Designing a minibinder against a glycine cleavage system transcriptional repressor

The binder covers a stretch of beta strands, a neighbouring helix and nearby loops on the glycine cleavage system transcriptional repressor from unclassified Gammaproteobacteria. This surface mixes hydrophobic side chains with many acidic ones. Every structure and outcome here is computed, and none rests on a binding measurement.

Target sequence, possibly a single domain: MDNYLVVTALCKNRPEDLEQFTRTIKEIGCSISESRMTVLGSEFCIQMMLSGPWDSIAKIEDLLPRLGDKLSISFMAQRTAPARMSGKLMPYAIDVVAVDRAGIVHDIVNFIHENKIVIQELQTNTYKAATTGATMFSLHLAINIPADFSIAGIRGDFMEFCDQLNLDAIMEPVK

Starting binder: NDSENSLANLTRDELIAQFPVFLIFARRQLPMFREEFEEIIENGSDGEELEEVEEEFEGFLRRFFRRFRQFREALAAQ

Predicted complex (target, then binder):
Amino acid sequence: MDNYLVVTALCKNRPEDLEQFTRTIKEIGCSISESRMTVLGSEFCIQMMLSGPWDSIAKIEDLLPRLGDKLSISFMAQRTAPARMSGKLMPYAIDVVAVDRAGIVHDIVNFIHENKIVIQELQTNTYKAATTGATMFSLHLAINIPADFSIAGIRGDFMEFCDQLNLDAIMEPVK
Amino acid sequence: NDSENSLANLTRDELIAQFPVFLIFARRQLPMFREEFEEIIENGSDGEELEEVEEEFEGFLRRFFRRFRQFREALAAQ
Repeated sequence: MDNYLVVTALCKNRPEDLEQFTRTIKEIGCSISESRMTVLGSEFCIQMMLSGPWDSIAKIEDLLPRLGDKLSISFMAQRTAPARMSGKLMPYAIDVVAVDRAGIVHDIVNFIHENKIVIQELQTNTYKAATTGATMFSLHLAINIPADFSIAGIRGDFMEFCDQLNLDAIMEPVK
Repeated sequence: NDSENSLANLTRDELIAQFPVFLIFARRQLPMFREEFEEIIENGSDGEELEEVEEEFEGFLRRFFRRFRQFREALAAQ
């Protein structure tokens, strides 16, 4: 049975630091089962789930504080387990675009929360419109909707919500 | 929080930027309705499922024409 460790880090975008970190994981014998790594501002953000034998995971747990001190990286880690599913879930994606303004993310998160839906992933970005250079907001949201929910009801409510907030949106199944 | 008519608060440049997005997202919804209706026909579903799709489509049309009119009014006010 594999052991699992979630690791997050905030570091400078220095290529040698990422190379050293991933090399250490490889040498200890852990797999990177899932990861997201991206530049935000001038920082490099790392999220990963490691899997491996108990002793390999323990080695990484013991090394992270020392590696963090050496490289000036803020590591956080937590033991975890694979997610358990109760009941059938249907994956949906939401895309939203609007002229940028404060509060759009909260407005959407609140709608999803009030409908008892769990967010799997939410990504946002701002950009300049090619037409006029106006600052636009873009959001992509992955959710899982319980199969016994009314999809038509939720989509109708969501589209009315977006219309009232001047958000252009679509909710569609993931294929 | 008067978000129901936030188009009136947008500049001309902002309105011109958002209008094509509105049209694109409205068009993306049409295949979803077609697929839902075709599935009902194929499965011989009862009238409640058909009525739900019709209500959702009517809602889409109502929102589309309302929002299109709001864009025209906001641009005319510029």

The 78-residue binder meets the target with an N-terminal loop and two helices. Substitutions always refer to the binder. Each mutant is made from, and compared with, the parent sequence, meaning the best design so far.

Mutant 1. How does T11S+F25M+Q29N+E56D fare? Result: It underperforms badly in silico. In the parent, F25 of helix 1 lies across target D95, V97 and D168 to I170, Q29 touches target I170, and E56 of helix 2 pairs with target R155. T11 has no stable contact. Shorter side chains at 29 and 56 may fall short, but the mutant cannot be placed reliably.

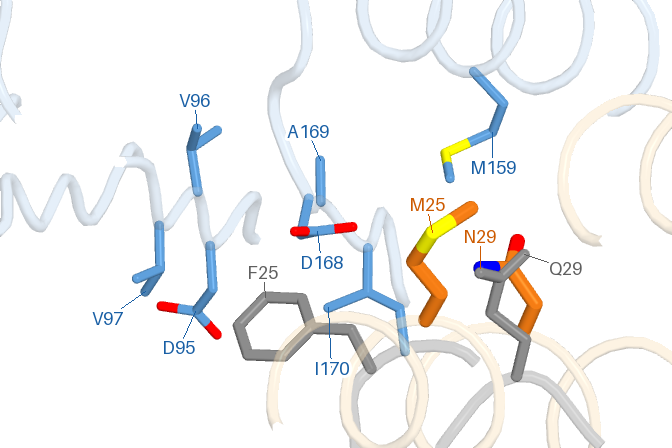
F25M and Q29N on the parent's pose near target V97 and I170, with old side chains gray, new ones orange and target residues blue. Here and below, any dashes link polar atoms that lie close in one sampled model; the description keeps to bonds found in a majority of the models.

Mutant 2. What does N5Y+V21A+F25M+I41E do? Result: It is superior by the score and becomes the parent sequence. Loop residue 5, previously without a steady partner, now rests its ring against target R101 and L165. A21 still meets target V97, M25 covers much the same strand surface as F25, and position 41 stays uninvolved. Binder F22 gains contact with target D168, and Q29 hydrogen-bonds to the target's A169 backbone. Added burial and a better fit of helix 1 are plausible causes, though no substitution is isolated. F25M alone probably does not explain mutant 1.

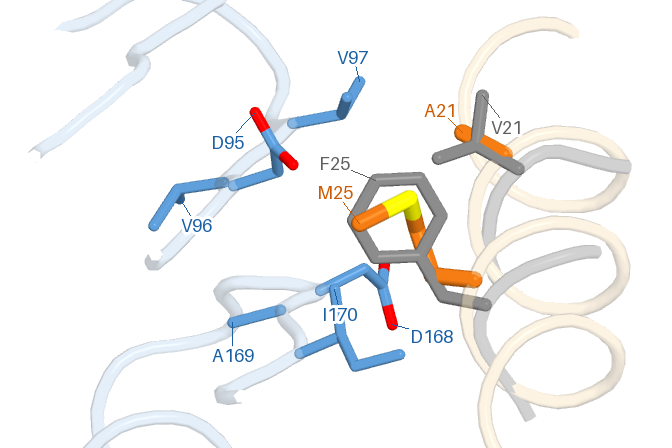
F25M and V21A beside target D95, V97 and I170.

Mutant 3. What follows from L7P+E35D? Result: The mutant is far inferior by the score. Loop residue L7 lay against target N166, whereas P7 touches target L165 and hydrogen-bonds to N166 through its backbone. In helix 1, the shorter D35 loses E35's salt bridge to target K175. Binder Y5, L10 and D13 also lose interactions, suggesting that proline reshapes the loop.

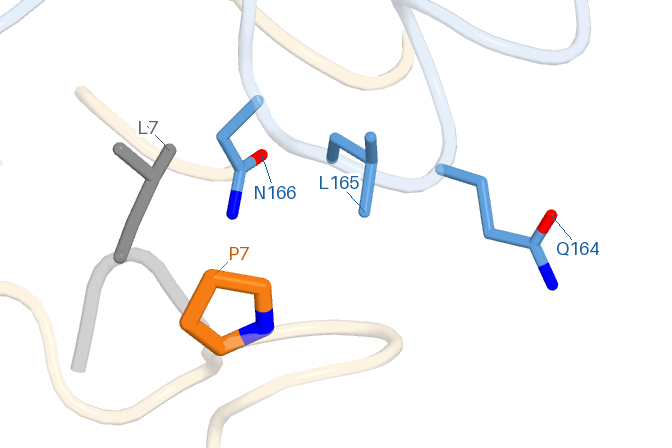
L7P near target Q164, L165 and N166, with the old binder laid onto the new pose.

Mutant 4. How does L7F+R67W compare? Result: It underperforms by a wide margin in silico. No dependable pose emerges. Both original residues contact target N166, and R67 of helix 2 also pairs with target D168. Tryptophan cannot supply that charge, and two new rings may crowd the site.

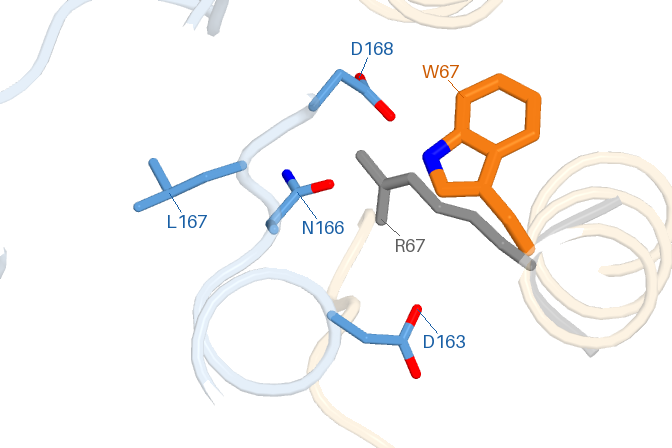
R67W on the parent's pose, near target N166 and D168.

Mutant 5. What is the effect of L10V+A17L? Result: By the score, it is much inferior. Loop residue 10 moves from target V99 to N166. In helix 1, A17 only grazed the target, while L17 presses against target T132 and A134. Binder D13 loses its hold on T132, and E14 leaves V99, so the new contacts may come at the cost of displacing this segment.

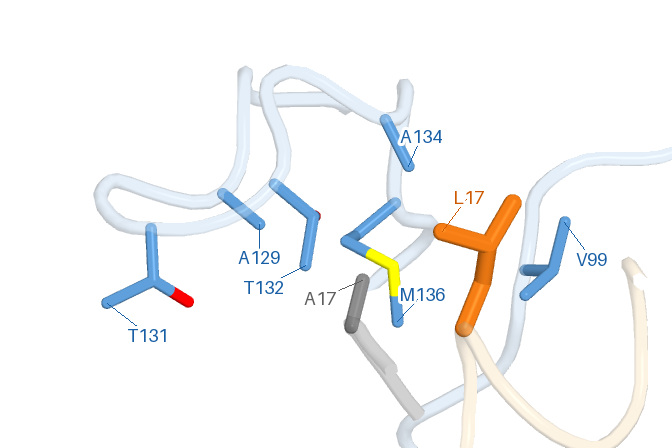
A17L beside target T132, A134 and M136.

Mutant 6. How does M32A+E56F+R63M+R67M perform? Result: It underperforms heavily in silico. In the parent, M32 lies against target R155 and E172, R63 touches target M159, and E56 and R67 pair with target R155 and D168, respectively. The mutant's position is uncertain, but removing these charge pairs and trimming M32 could plausibly loosen both helices.

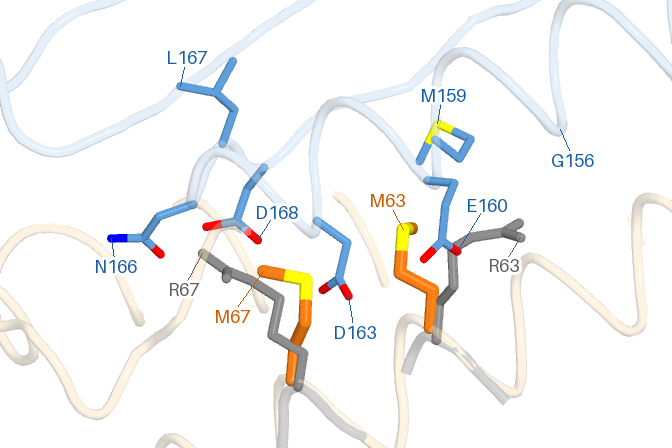
R63M and R67M on the parent's pose, near target M159, D163 and D168.

Mutant 7. What happens with Q18N+A21E+R67N+Q70H? Result: It is greatly inferior by the score. The prediction settles on no trustworthy arrangement. Binder Q18 and R67 both engage target N166 and D168, which asparagines may be too short to reach. E21 puts a charge where alanine met hydrophobic target V97. Q70 only brushed target D163.

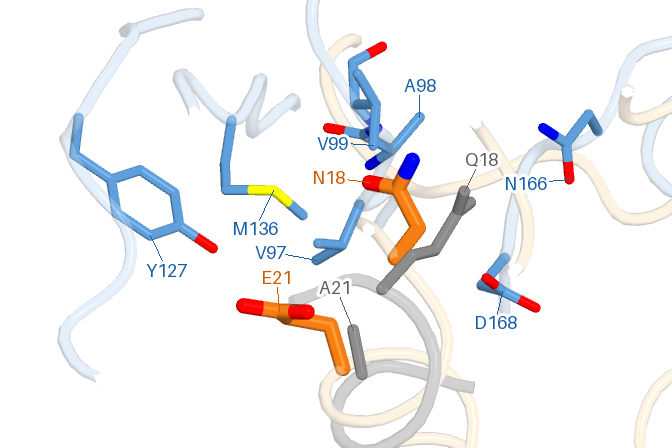
Q18N and A21E on the parent's pose, near target V97, N166 and D168.

Mutant 8. Where does D13T+R63I stand? Result: It underperforms sharply in silico. T13, early in helix 1, still touches target T132 but lacks D13's backbone hydrogen bond. I63 keeps target M159 and adds D163, while binder R67 no longer lies against target N166. The lost bond may matter, as may removing a positive charge near acidic residues.

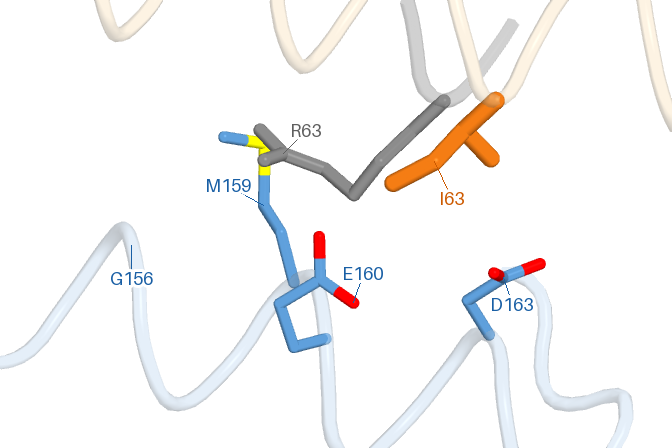
R63I beside target M159, E160 and D163.

Mutant 9. What comes of E14W+I16G+M25N+E36H? Result: The score rates it far inferior. All four sites lie in helix 1, where the parent's E14, I16 and E36 meet target V99, T132 and R155, respectively. No reliable complex is predicted. Glycine may destabilize the helix, and the small, polar N25 seems a poor replacement for methionine over target I170.

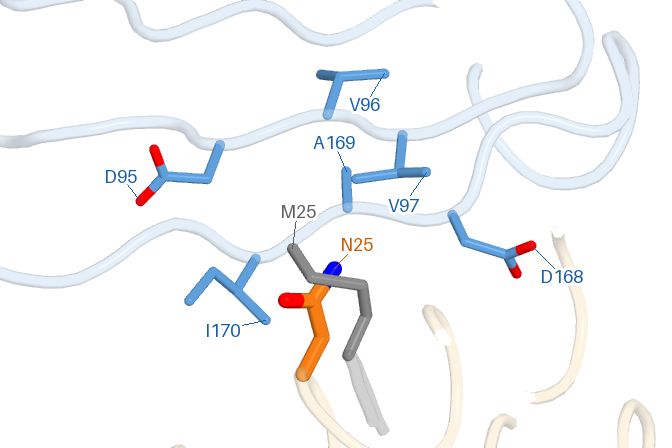
M25N near target D95, V97 and I170.

Mutant 10. How does E14Y+Q18I fare? Result: In silico, it underperforms severely. Its placement is unresolved. Both parent residues touch target V99, but Q18 also hydrogen-bonds to target D168 and the N166 backbone. An isoleucine side chain cannot make these bonds, which may be more costly than any hydrophobic gain.

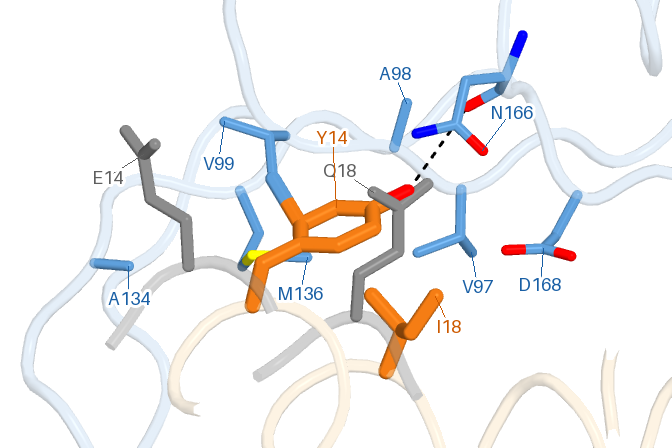
Q18I and E14Y near target V99, N166 and D168.

Mutant 11. What does Y5F+E14D+I16V+Q18K do? Result: It is inferior by a large margin on the score. F5, D14 and V16 keep their predecessors' partners. K18 bonds to target N166 and forms a salt bridge with D168. However, binder R67 loses its own bridge to D168, and L10 leaves target V99. The lysine may be competing with R67 for the same carboxylate.

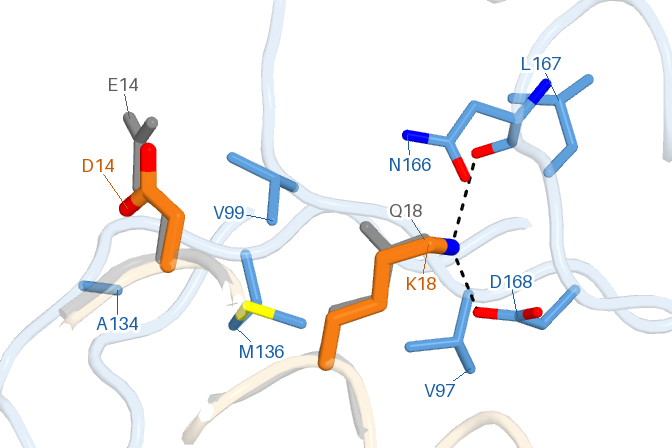
Q18K and E14D near target V99, N166 and D168.

Mutant 12. How does D2F+R28V+M32W+R63H compare? Result: It strongly underperforms in silico. The model finds no convincing pose. R28 of helix 1 bridges target D95 and E172, which valine cannot do, and W32 may be too bulky between target R155 and E172. H63 replaces an arginine that touched target M159, while D2 had no lasting contact.

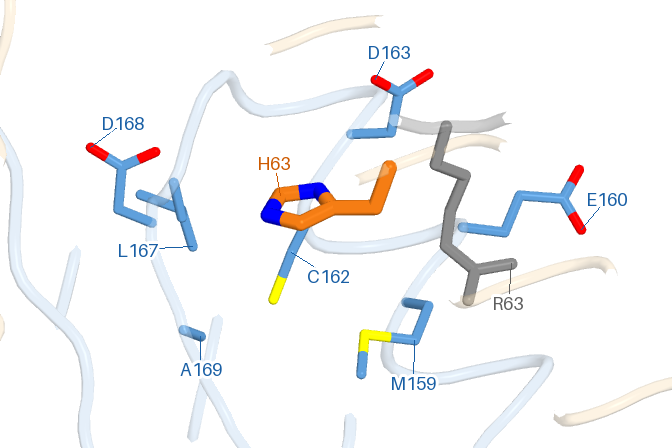
R63H near target M159, E160 and D163.

Mutant 13. What follows from D13L+A17K+F22Y+R28H? Result: This mutant is far inferior by the score. It cannot be positioned with confidence. The substitutions alter helix 1 near target T132 (positions 13 and 17) and D168 (position 22). Histidine, shorter and mostly neutral, is unlikely to reproduce R28's salt bridges, and K17 may lack room.

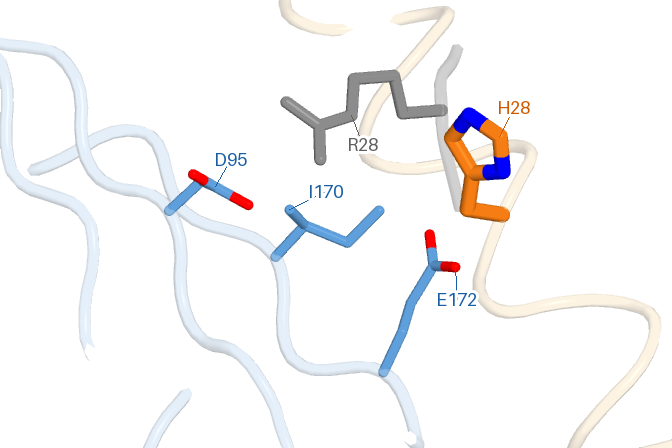
R28H near target D95, I170 and E172.

Mutant 14. What is the effect of P31L+E36L? Result: It outperforms the parent sequence in silico and replaces it. Position 31 makes no steady contact before or after, and L36 only skims target R155, giving up E36's salt bridge. The contacts do not explain the gain. Replacing a proline inside helix 1 may stabilize that helix, but the two substitutions are not tested apart.

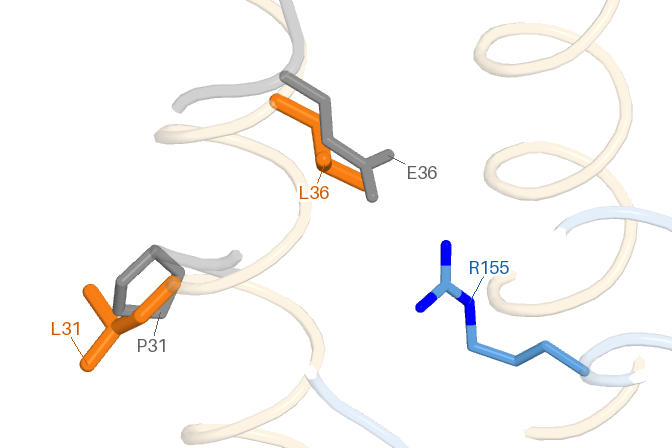
E36L and P31L, with target R155.

Mutant 15. How does S6H+L7Q+A17F+R62H perform? Result: It is much inferior by the score. In the loop, H6 loses a faint contact with target N166, and Q7 barely reaches it. Position 62 stays uninvolved. F17 lies against target T132 and A134, while binder D13 loses T132, echoing mutant 5. A large residue at 17 may push its neighbour away.

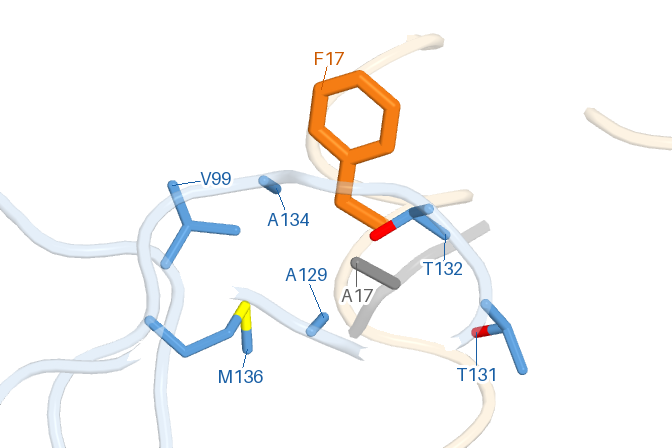
A17F beside target T132, A134 and M136.

Mutant 16. What happens with E14D+A17G+R63M+R67K? Result: It underperforms in silico, plainly though not drastically. D14, G17 and M63 keep their predecessors' contacts. K67 retains the hydrogen bond to target N166 and the salt bridge to D168 but no longer lies against N166. Binder L7 and L10 lose their contacts too. Keeping the charge at 67 may limit the damage.

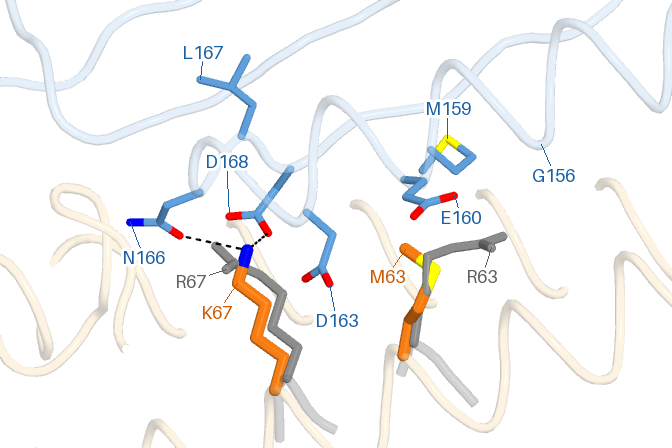
R67K and R63M near target M159, N166 and D168.

Mutant 17. Where does L10V+I16L stand? Result: It is far inferior by the score. V10 trades target V99 for N166, and L16 only grazes target T132, where I16 sat snugly. Binder D13 loses T132, and F22 loses target D168. Both mutants carrying L10V show the same switch and the same D13 loss, suggesting that leucine's length helps position this segment.

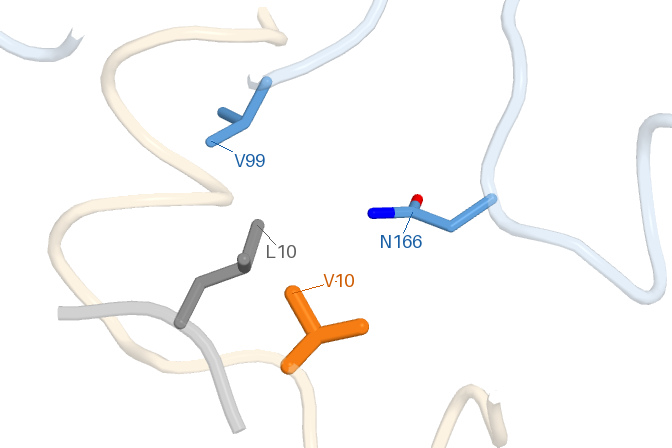
L10V near target V99 and N166.

The best design overall is mutant 14, which carries N5Y+V21A+F25M+P31L+E36L+I41E. It is far superior to the starting binder by the score, and its interface is predicted with confidence.

Final binder: NDSEYSLANLTRDELIAQFPAFLIMARRQLLMFRELFEEIEENGSDGEELEEVEEEFEGFLRRFFRRFRQFREALAAQ

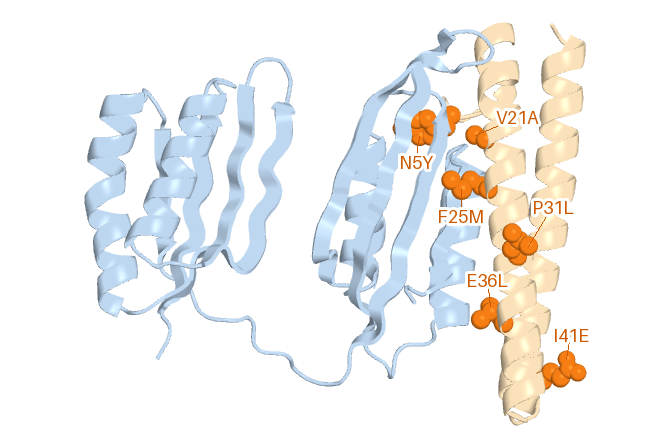
The final complex, with the target pale blue, the binder pale orange and side chains that differ from the start as orange spheres.

What does this target want from a binder? Every mutant combines substitutions, so preferences at single positions remain inferences. Across the target's strands, the predictions favor a small A21 against V97 and hydrophobic M25 and M32 around I170. They favor long polar side chains alongside: binder Q18 and R67 for target N166 and D168, R28 for D95 and E172, and Q29 for the A169 backbone. Facing the target's helix, binder E56 pairs with R155, R63 lies against M159, and R66 pairs with E160 and D163.

At the binder's N-terminal end, the predictions favor an aromatic Y5 by target R101 and L165, leucines at 7 and 10, and D13 and I16 against target T132. They disfavor bulk at 17, proline at 7, replacing Q18, and removing the positive charge at 28 or 67. The salt bridge at binder position 36 appears dispensable, at least when leucine also replaces the proline at 31.